Client: The target is the chaperone NapD from Gammaproteobacteria. The site mixes charged helical side chains with hydrophobic patches and exposed backbone. How does a nanobody cover the greasy parts while accommodating the polar ones?

Target sequence: MNLSGILVVVPPARVEDATRALNVLPGVEVHHVEPATGRIVVVQEAETVEGEVAALCRIKALPGVMLAEMVYHVFDETPPERDAIPAEMAES

Starting nanobody: EVQLVESGGGLVQAGGSLRLFCAASGFTISNAVLAWLRQAPGKRREWVALIFSDGLPNYADSVKDRFTISRDNAKNTVSLQMNSLKPEDTAIYFCARGSIYTPALWGQGTQVTVSS

The predicted pose of the binder on its target:
């Protein structure tokens, strides 16, 4: 079981539709929405690495998505990648 | 009660066309994101197409240029025009409404069977 945390950035005017769209995608859950900045954090579940990549590509293709970036990836004890939390989300 | 009801499924020969309809009741679709998903025997449910509240569509690569999603807010319906059908398109097709705070609403599905 592979879990990915994905930062999705859309124009603020697109946030509601993008959130609704993300919630119909199989294996995707919306965990956080920042309407004013257009930032949405989702957790995506897949059985395989190929499934994770396919899901990321589907998210990138949604209308209005300016950025979709895996910010962490977890299976077993694997630590998050170096870009796991963008500096602007984590208050530097 | 809030419902989505699919119709228009059936048996069609490869290369043929079919139009599916999804009727919404209990809510108006004008501010909704609506989608079509499908599930073939022995496979996981996959996303096929979606349409934003302003009519902007998006498609899975496997159906791009063959399928067209449309919304009719006056009739409170969404449709999926399916052209150049292939046996691989055989599946139960589901209409769904995206939500911000609750799980997506699903219809019961309509069977599409494409024979050679």
């Amino acid at each position: 079981m592979n879990l990915s945390g994905i930062l999705v950035v859309v124009p603020p005017a697109r946030v509601e539709d993008a959130t609704r769209a993300l919630n119909v995608l199989p294996g995707v859950e919306v965990h956080h929405v920042e309407p004013a900045t257009g930032r949405i954090v989702v957790v995506q579940e897949a059985e395989t690495v190929e499934g994770e990549v396919a899901a990321l590509c589907r998210i990138k293709a949604l209308p209005g998505v300016m950025l979709a970036e895996m910010v962490y990836h977890v299976f077993d004890e694997t630590p998050p990648e170096r870009d796991a939390i963008p500096a602007e989300m984590a208050e530097s | 009660e809030v419902q989505l009801v699919e119709s228009g499924g059936g048996l069609v020969q490869a290369g043929g066309s079919l139009r599916l309809f999804c009727a919404a009741s209990g809510f108006t679709i004008s501010n909704a994101v609506l989608a079509w998903l499908r599930q073939a025997p022995g496979k996981r449910r996959e996303w096929v197409a979606l349409i934003f509240s302003d009519g902007l569509p998006n498609y899975a690569d496997s159906v791009k240029d063959r399928f067209t999603i449309s919304r009719d807010n006056a009739k409170n319906t969404v449709s999926l025009q399916m052209n150049s059908l292939k046996p691989e398109d055989t599946a139960i097709y589901f209409c769904a409404r995206g939500s911000i705070y609750t799980p997506a609403l699903w219809g019961q599905g309509t069977q599409v069977t494409v024979s050679s």

Consultant: The structures here are all computed, and every verdict on binding is a forecast from a modeled interface score, not a measurement. Numbering runs sequentially along each chain, with no antibody scheme.

At the start, the binder's CDR2 faces target R14, D17 and the loop around P63, while CDR3 lies along the helix from target E16 to V24. CDR1 and the framework add further contacts. Each candidate is compared with the baseline, the best design so far.

Client: What does F52Y in CDR2 do?

Consultant: It is predicted to improve binding greatly and becomes the baseline. The phenylalanine rests against target R14, D17, A21 and P63. Tyrosine keeps all but A21 and adds a hydrogen bond to the P63 backbone. The likely benefit is a hydroxyl that finds a polar partner while the ring goes on packing.

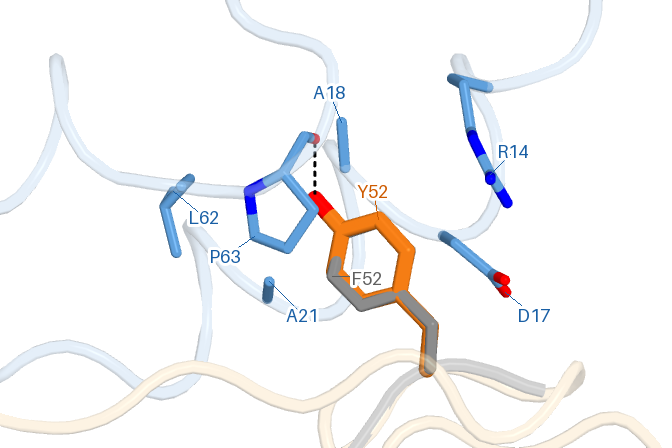
F52Y beside target R14, D17, A21 and P63, with the old side chain gray, the new one orange and target residues blue. The close-ups each come from a single predicted structure, whose polar contacts are dashed; the description keeps to bonds found in a majority of the models.

Client: How about S53D, D54N and N58F in CDR2, with I100T in CDR3?

Consultant: That candidate is far inferior by the score. Binder position 53 trades its hydrogen bonds to target D17 for a nearby negative charge, and N54 loses the salt bridge to target R14. F58 covers target A61, L62 and P63 but gives up a backbone hydrogen bond, while T100 holds only target T19. Binder Y52 also loses its hydrogen bond. With so many losses, no single edit can be blamed.

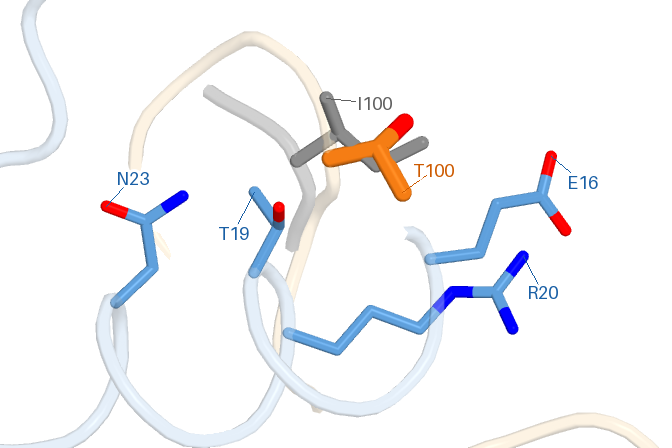
I100T with target E16, T19, R20 and N23.

Client: And V33L in CDR1, Y52H and L56F in CDR2, and S99T in CDR3?

Consultant: Together they are predicted to impair binding severely. In the baseline, these positions meet the target helix and P63. The candidate cannot be placed reliably on the target, so there are no new contacts to explain the drop.

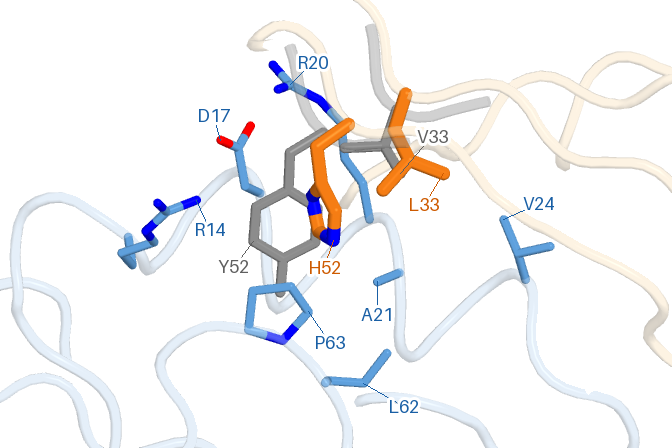
Y52H and V33L with target D17, R20, A21 and P63.

Client: What about I100L alone?

Consultant: It is about level by the score, so the baseline stands. Leucine keeps the contacts with target T19 and R20 and reaches E16, but the backbone hydrogen bond to N23 disappears. Binder A104 also meets target V24. The gains and the loss may offset each other.

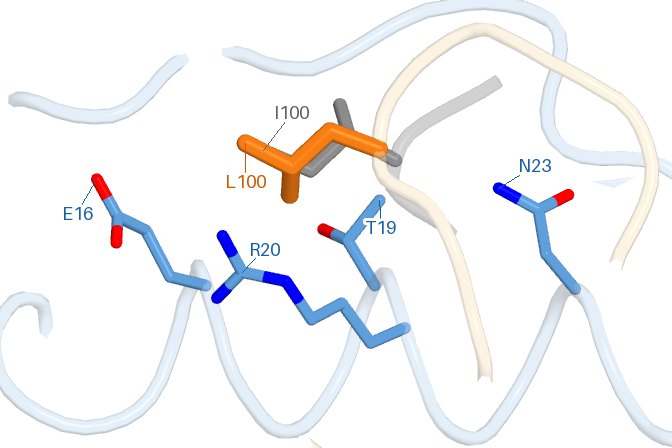
I100L alongside target E16, T19, R20 and N23.

Client: Does Y101L, next door, matter?

Consultant: Predicted binding is essentially unchanged. The tyrosine only grazes target N23 and the leucine has no consistent partner, so this ring seems to contribute little.

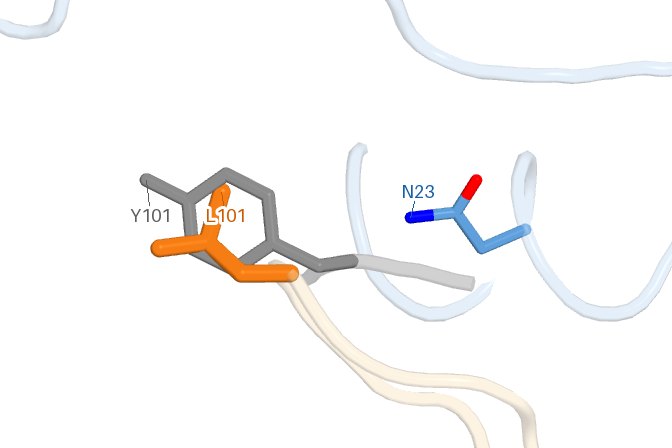
Y101L near target N23.

Client: What happens with L56K in CDR2?

Consultant: It is predicted to impair binding. Both side chains lie against target P63, and binder A104 gains contact with target V24, so the contacts leave the decline unexplained. A positive charge in the neighborhood of target R14 is one possible cost.

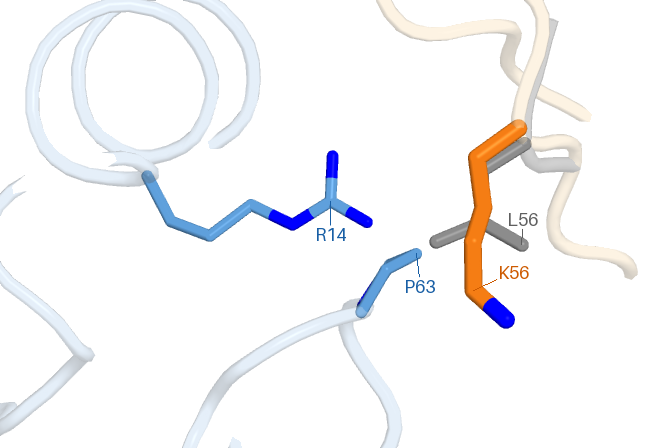
L56K with target R14 and P63.

Client: And Y52N?

Consultant: By the score, it is far inferior. Asparagine only brushes target R14, D17 and P63, the hydrogen bond to P63 is gone, and binder L50 loses target L62. A short polar group apparently cannot replace the ring's bulk and reach.

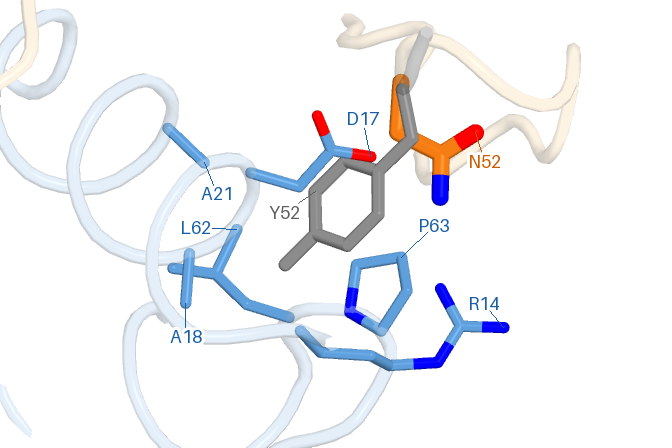
Y52N among target R14, D17, L62 and P63.

Client: How does G98S in CDR3 fare?

Consultant: It is predicted to impair binding sharply. Glycine has only slight contact with target R20 and V24. Serine presses against R20, N23 and V24 and hydrogen-bonds to the R20 backbone, but binder I100 loses R20. The loop may need glycine's small size or flexibility to sit well, so added contacts are no guarantee of a gain.

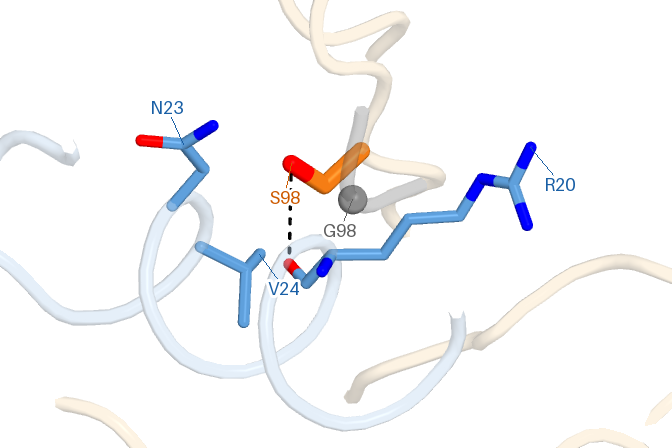
G98S with target R20, N23 and V24.

Client: What of D54E in CDR2?

Consultant: It is inferior by the score. Both acids form a salt bridge with target R14 and sit near the negative D17. The contacts don't distinguish them, though the longer, more flexible glutamate may fit less comfortably between those charges.

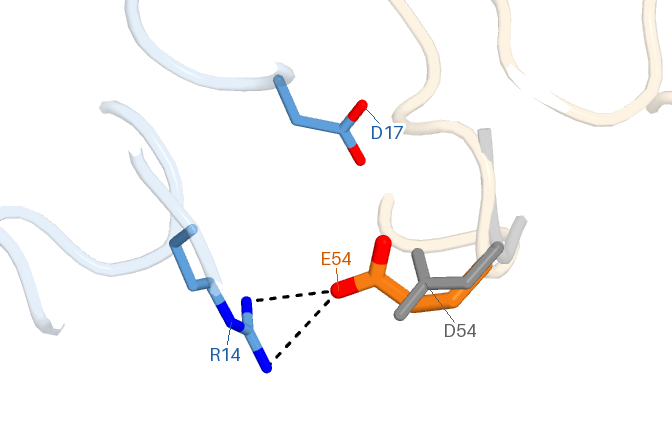
D54E near target R14 and D17.

Client: What about N58A, also in CDR2?

Consultant: This edit is predicted to improve binding and joins Y52 in the baseline. Asparagine hydrogen-bonds to the backbone of target A61 and touches P63, whereas alanine sits against L62. A small nonpolar group may suit that leucine better, and the lost hydrogen bond may not repay the cost of stripping water from an amide.

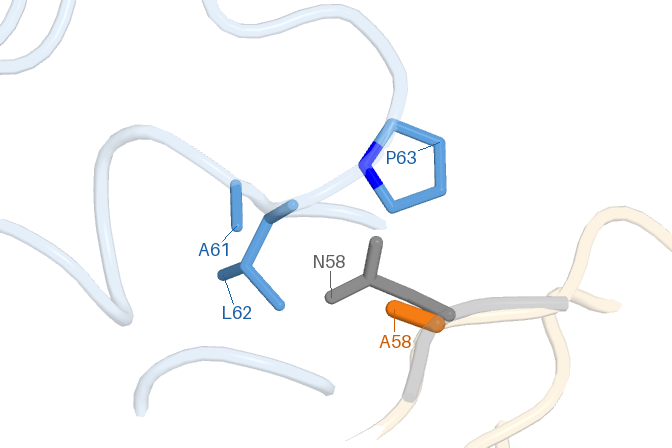
N58A beside target A61, L62 and P63.

Client: Suppose we combine L50Y, S53T and D54N in CDR2 with G98P in CDR3?

Consultant: The combination is far inferior by the score and yields no trustworthy bound arrangement. In the baseline, binder L50 contacts target A21 and L62, S53 bonds to D17, and D54 pairs with R14. Crowding, a lost charge or a stiffened CDR3 could each contribute.

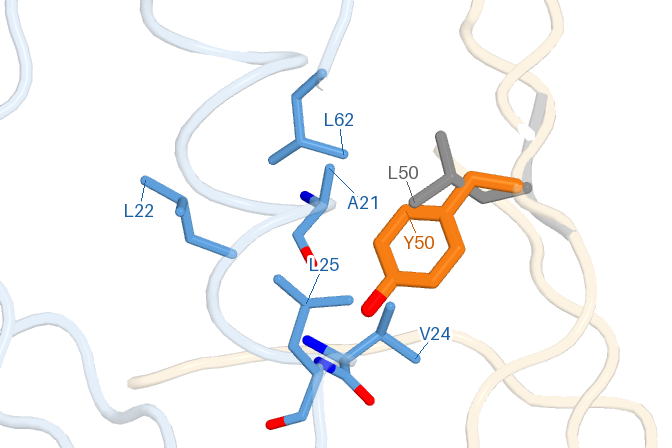
L50Y laid onto the earlier design's pose, with target A21, V24, L25 and L62.

Client: And D54N with G98S, I100V and Y101L?

Consultant: They are predicted to impair binding heavily, again with the placement uncertain. The set removes the acid facing target R14 and shortens the side chain covering T19 and R20. G98S is costly alone in an earlier baseline, which makes it a suspect without clearing the others.

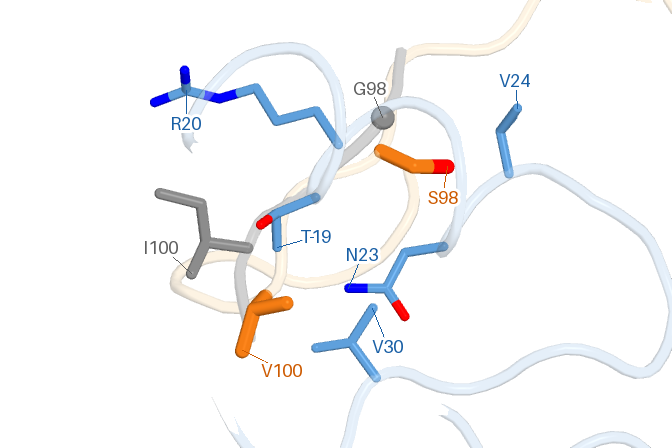
I100V and G98S laid onto the earlier design's pose, with target T19, R20, N23 and V24.

Client: How about L56K in CDR2 with S99E, I100L and A104P in CDR3?

Consultant: This candidate is superior by the score, and all four edits enter the baseline. Binder P104 settles against target V24, which alanine only skims. L100 adds target E16 to T19 and R20, and positions 99 and 100 both keep their backbone hydrogen bonds to N23. K56 keeps target P63 and now touches R14 despite their matching charges, while Y52 gains A21.

Proline might steady the loop, but no edit can take the credit. On their own in an earlier baseline, L56K is unfavorable and I100L neutral, so either context matters or the other edits carry them.

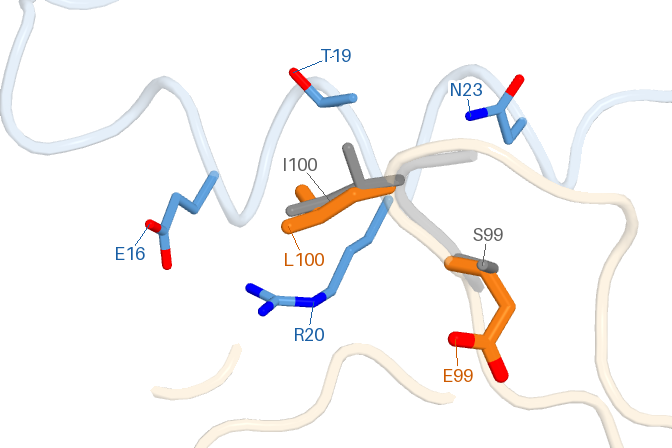
I100L and S99E with target E16, T19, R20 and N23.

Client: What does Y52L do in this setting?

Consultant: It is predicted to impair binding. Leucine retains target D17 and P63 but loses R14, A21 and the hydrogen bond, and binder A58 parts from target L62. Hydrophobic bulk alone seems insufficient here.

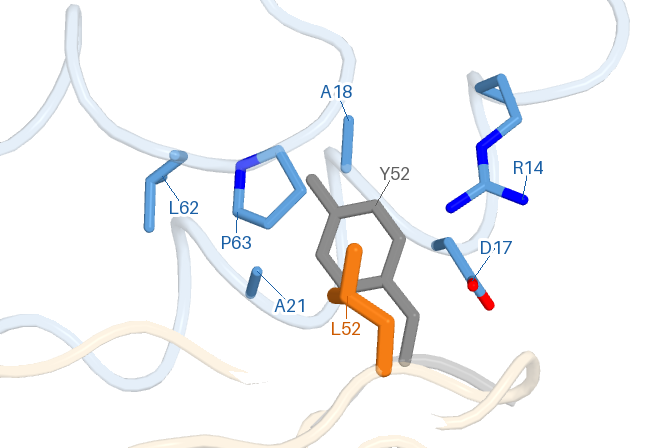
Y52L with target R14, D17, A21, L62 and P63.

Client: And K56Y?

Consultant: The score is about the same, so lysine stays. Tyrosine keeps target P63 while shedding both the contact with R14 and the repulsion from it, changes that may cancel.

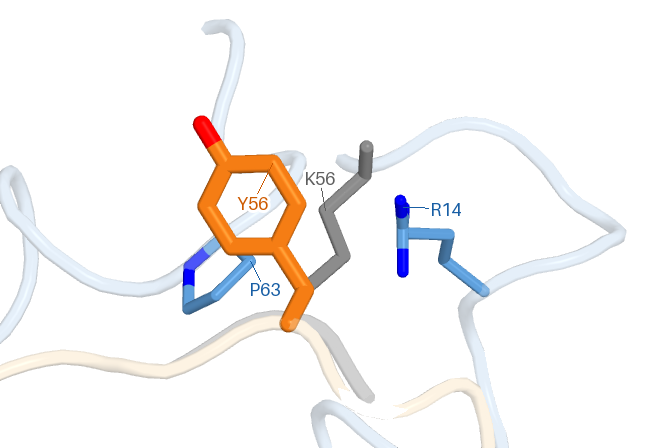
K56Y next to target R14 and P63.

Client: How does L100M compare?

Consultant: It makes no appreciable difference to predicted binding. Methionine covers the same target E16, T19 and R20 and keeps the backbone bond to N23. The carbon-rich parts of those polar residues seem to accept several nonpolar shapes.

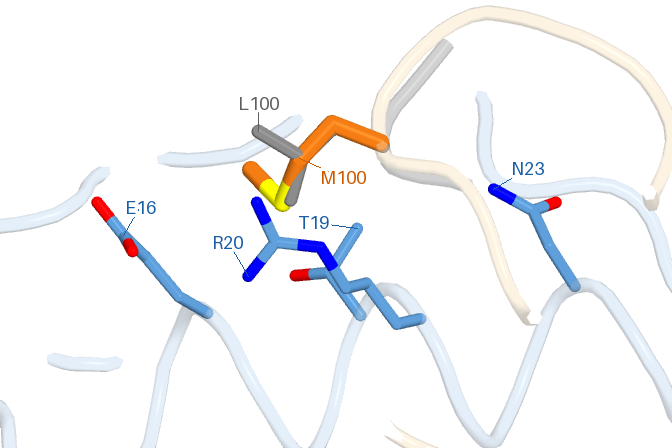
L100M against target E16, T19, R20 and N23.

Client: What about T102S in CDR3?

Consultant: It is roughly equal by the score. Either residue makes only glancing contact with target N23, so the missing methyl group probably has little to do.

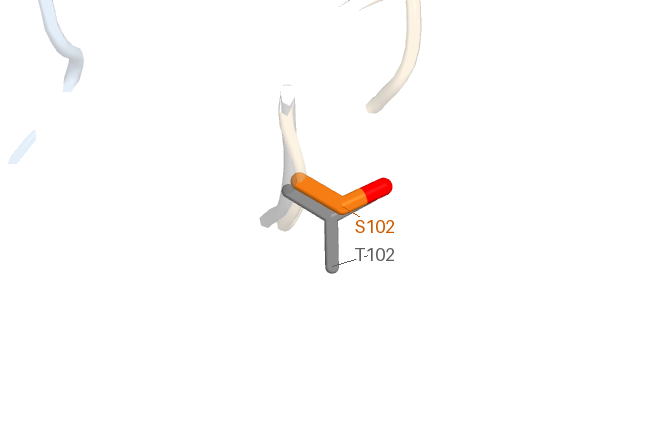
T102S, with no target residue close enough to be drawn.

Client: And K56R?

Consultant: That edit is predicted to impair binding. Arginine keeps target P63 and remains near the positive R14, but no longer packs against it. It plausibly bears the repulsion without lysine's compensating contact.

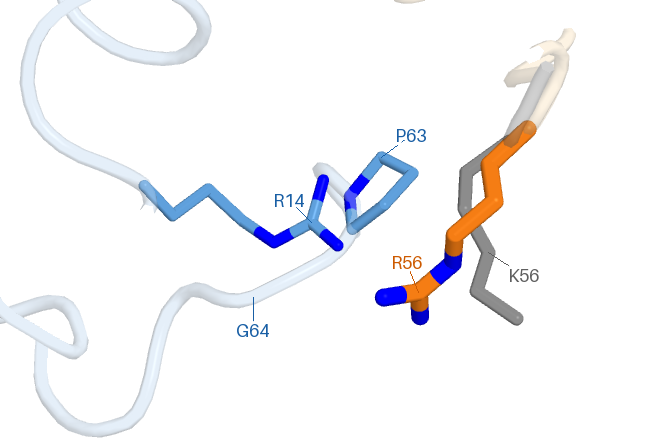
K56R with target R14, P63 and G64.

Client: Which design is best overall?

Consultant: The one carrying F52Y, L56K, N58A, S99E, I100L and A104P. It is far superior to the start by the score, and its interface is modeled with confidence.

Final nanobody: EVQLVESGGGLVQAGGSLRLFCAASGFTISNAVLAWLRQAPGKRREWVALIYSDGKPAYADSVKDRFTISRDNAKNTVSLQMNSLKPEDTAIYFCARGELYTPPLWGQGTQVTVSS

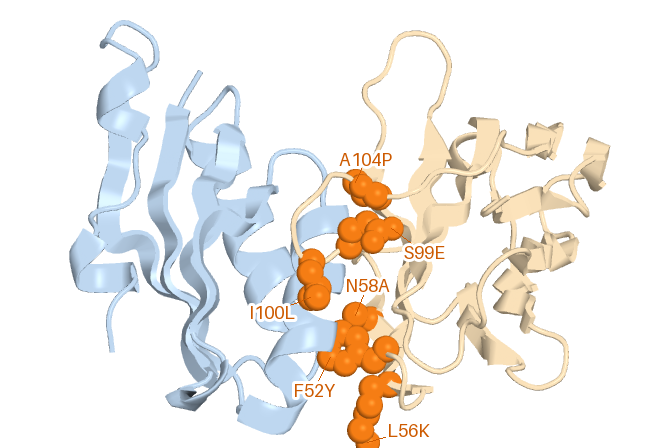
The whole final complex, with the target pale blue, the binder pale orange and side chains that differ from the start as orange spheres.

Client: So what does this target want from a binder?

Consultant: The predictions favor tyrosine at binder position 52, its ring spanning target R14, D17, A21 and P63 and its hydroxyl within reach of backbone. Around it, they favor aspartate over glutamate at 54 for target R14, and small, nonpolar alanine at 58 for L62. S53 supplies hydrogen bonds to target D17, though it is never varied alone.

In CDR3, they favor glycine at 98, a sizable nonpolar residue at 100, and backbone bonds to target N23. E99 and P104 are supported only as part of a group, while 101 and 102 look tolerant. Binder V33, A35, L37, W47 and L50 provide further packing, and R44 pairs with target E47, but their individual importance is untested.

The predictions argue against losing the ring at 52, putting serine at 98, or placing arginine at 56. Lysine there also calls for caution, since a positive charge sits close to target R14.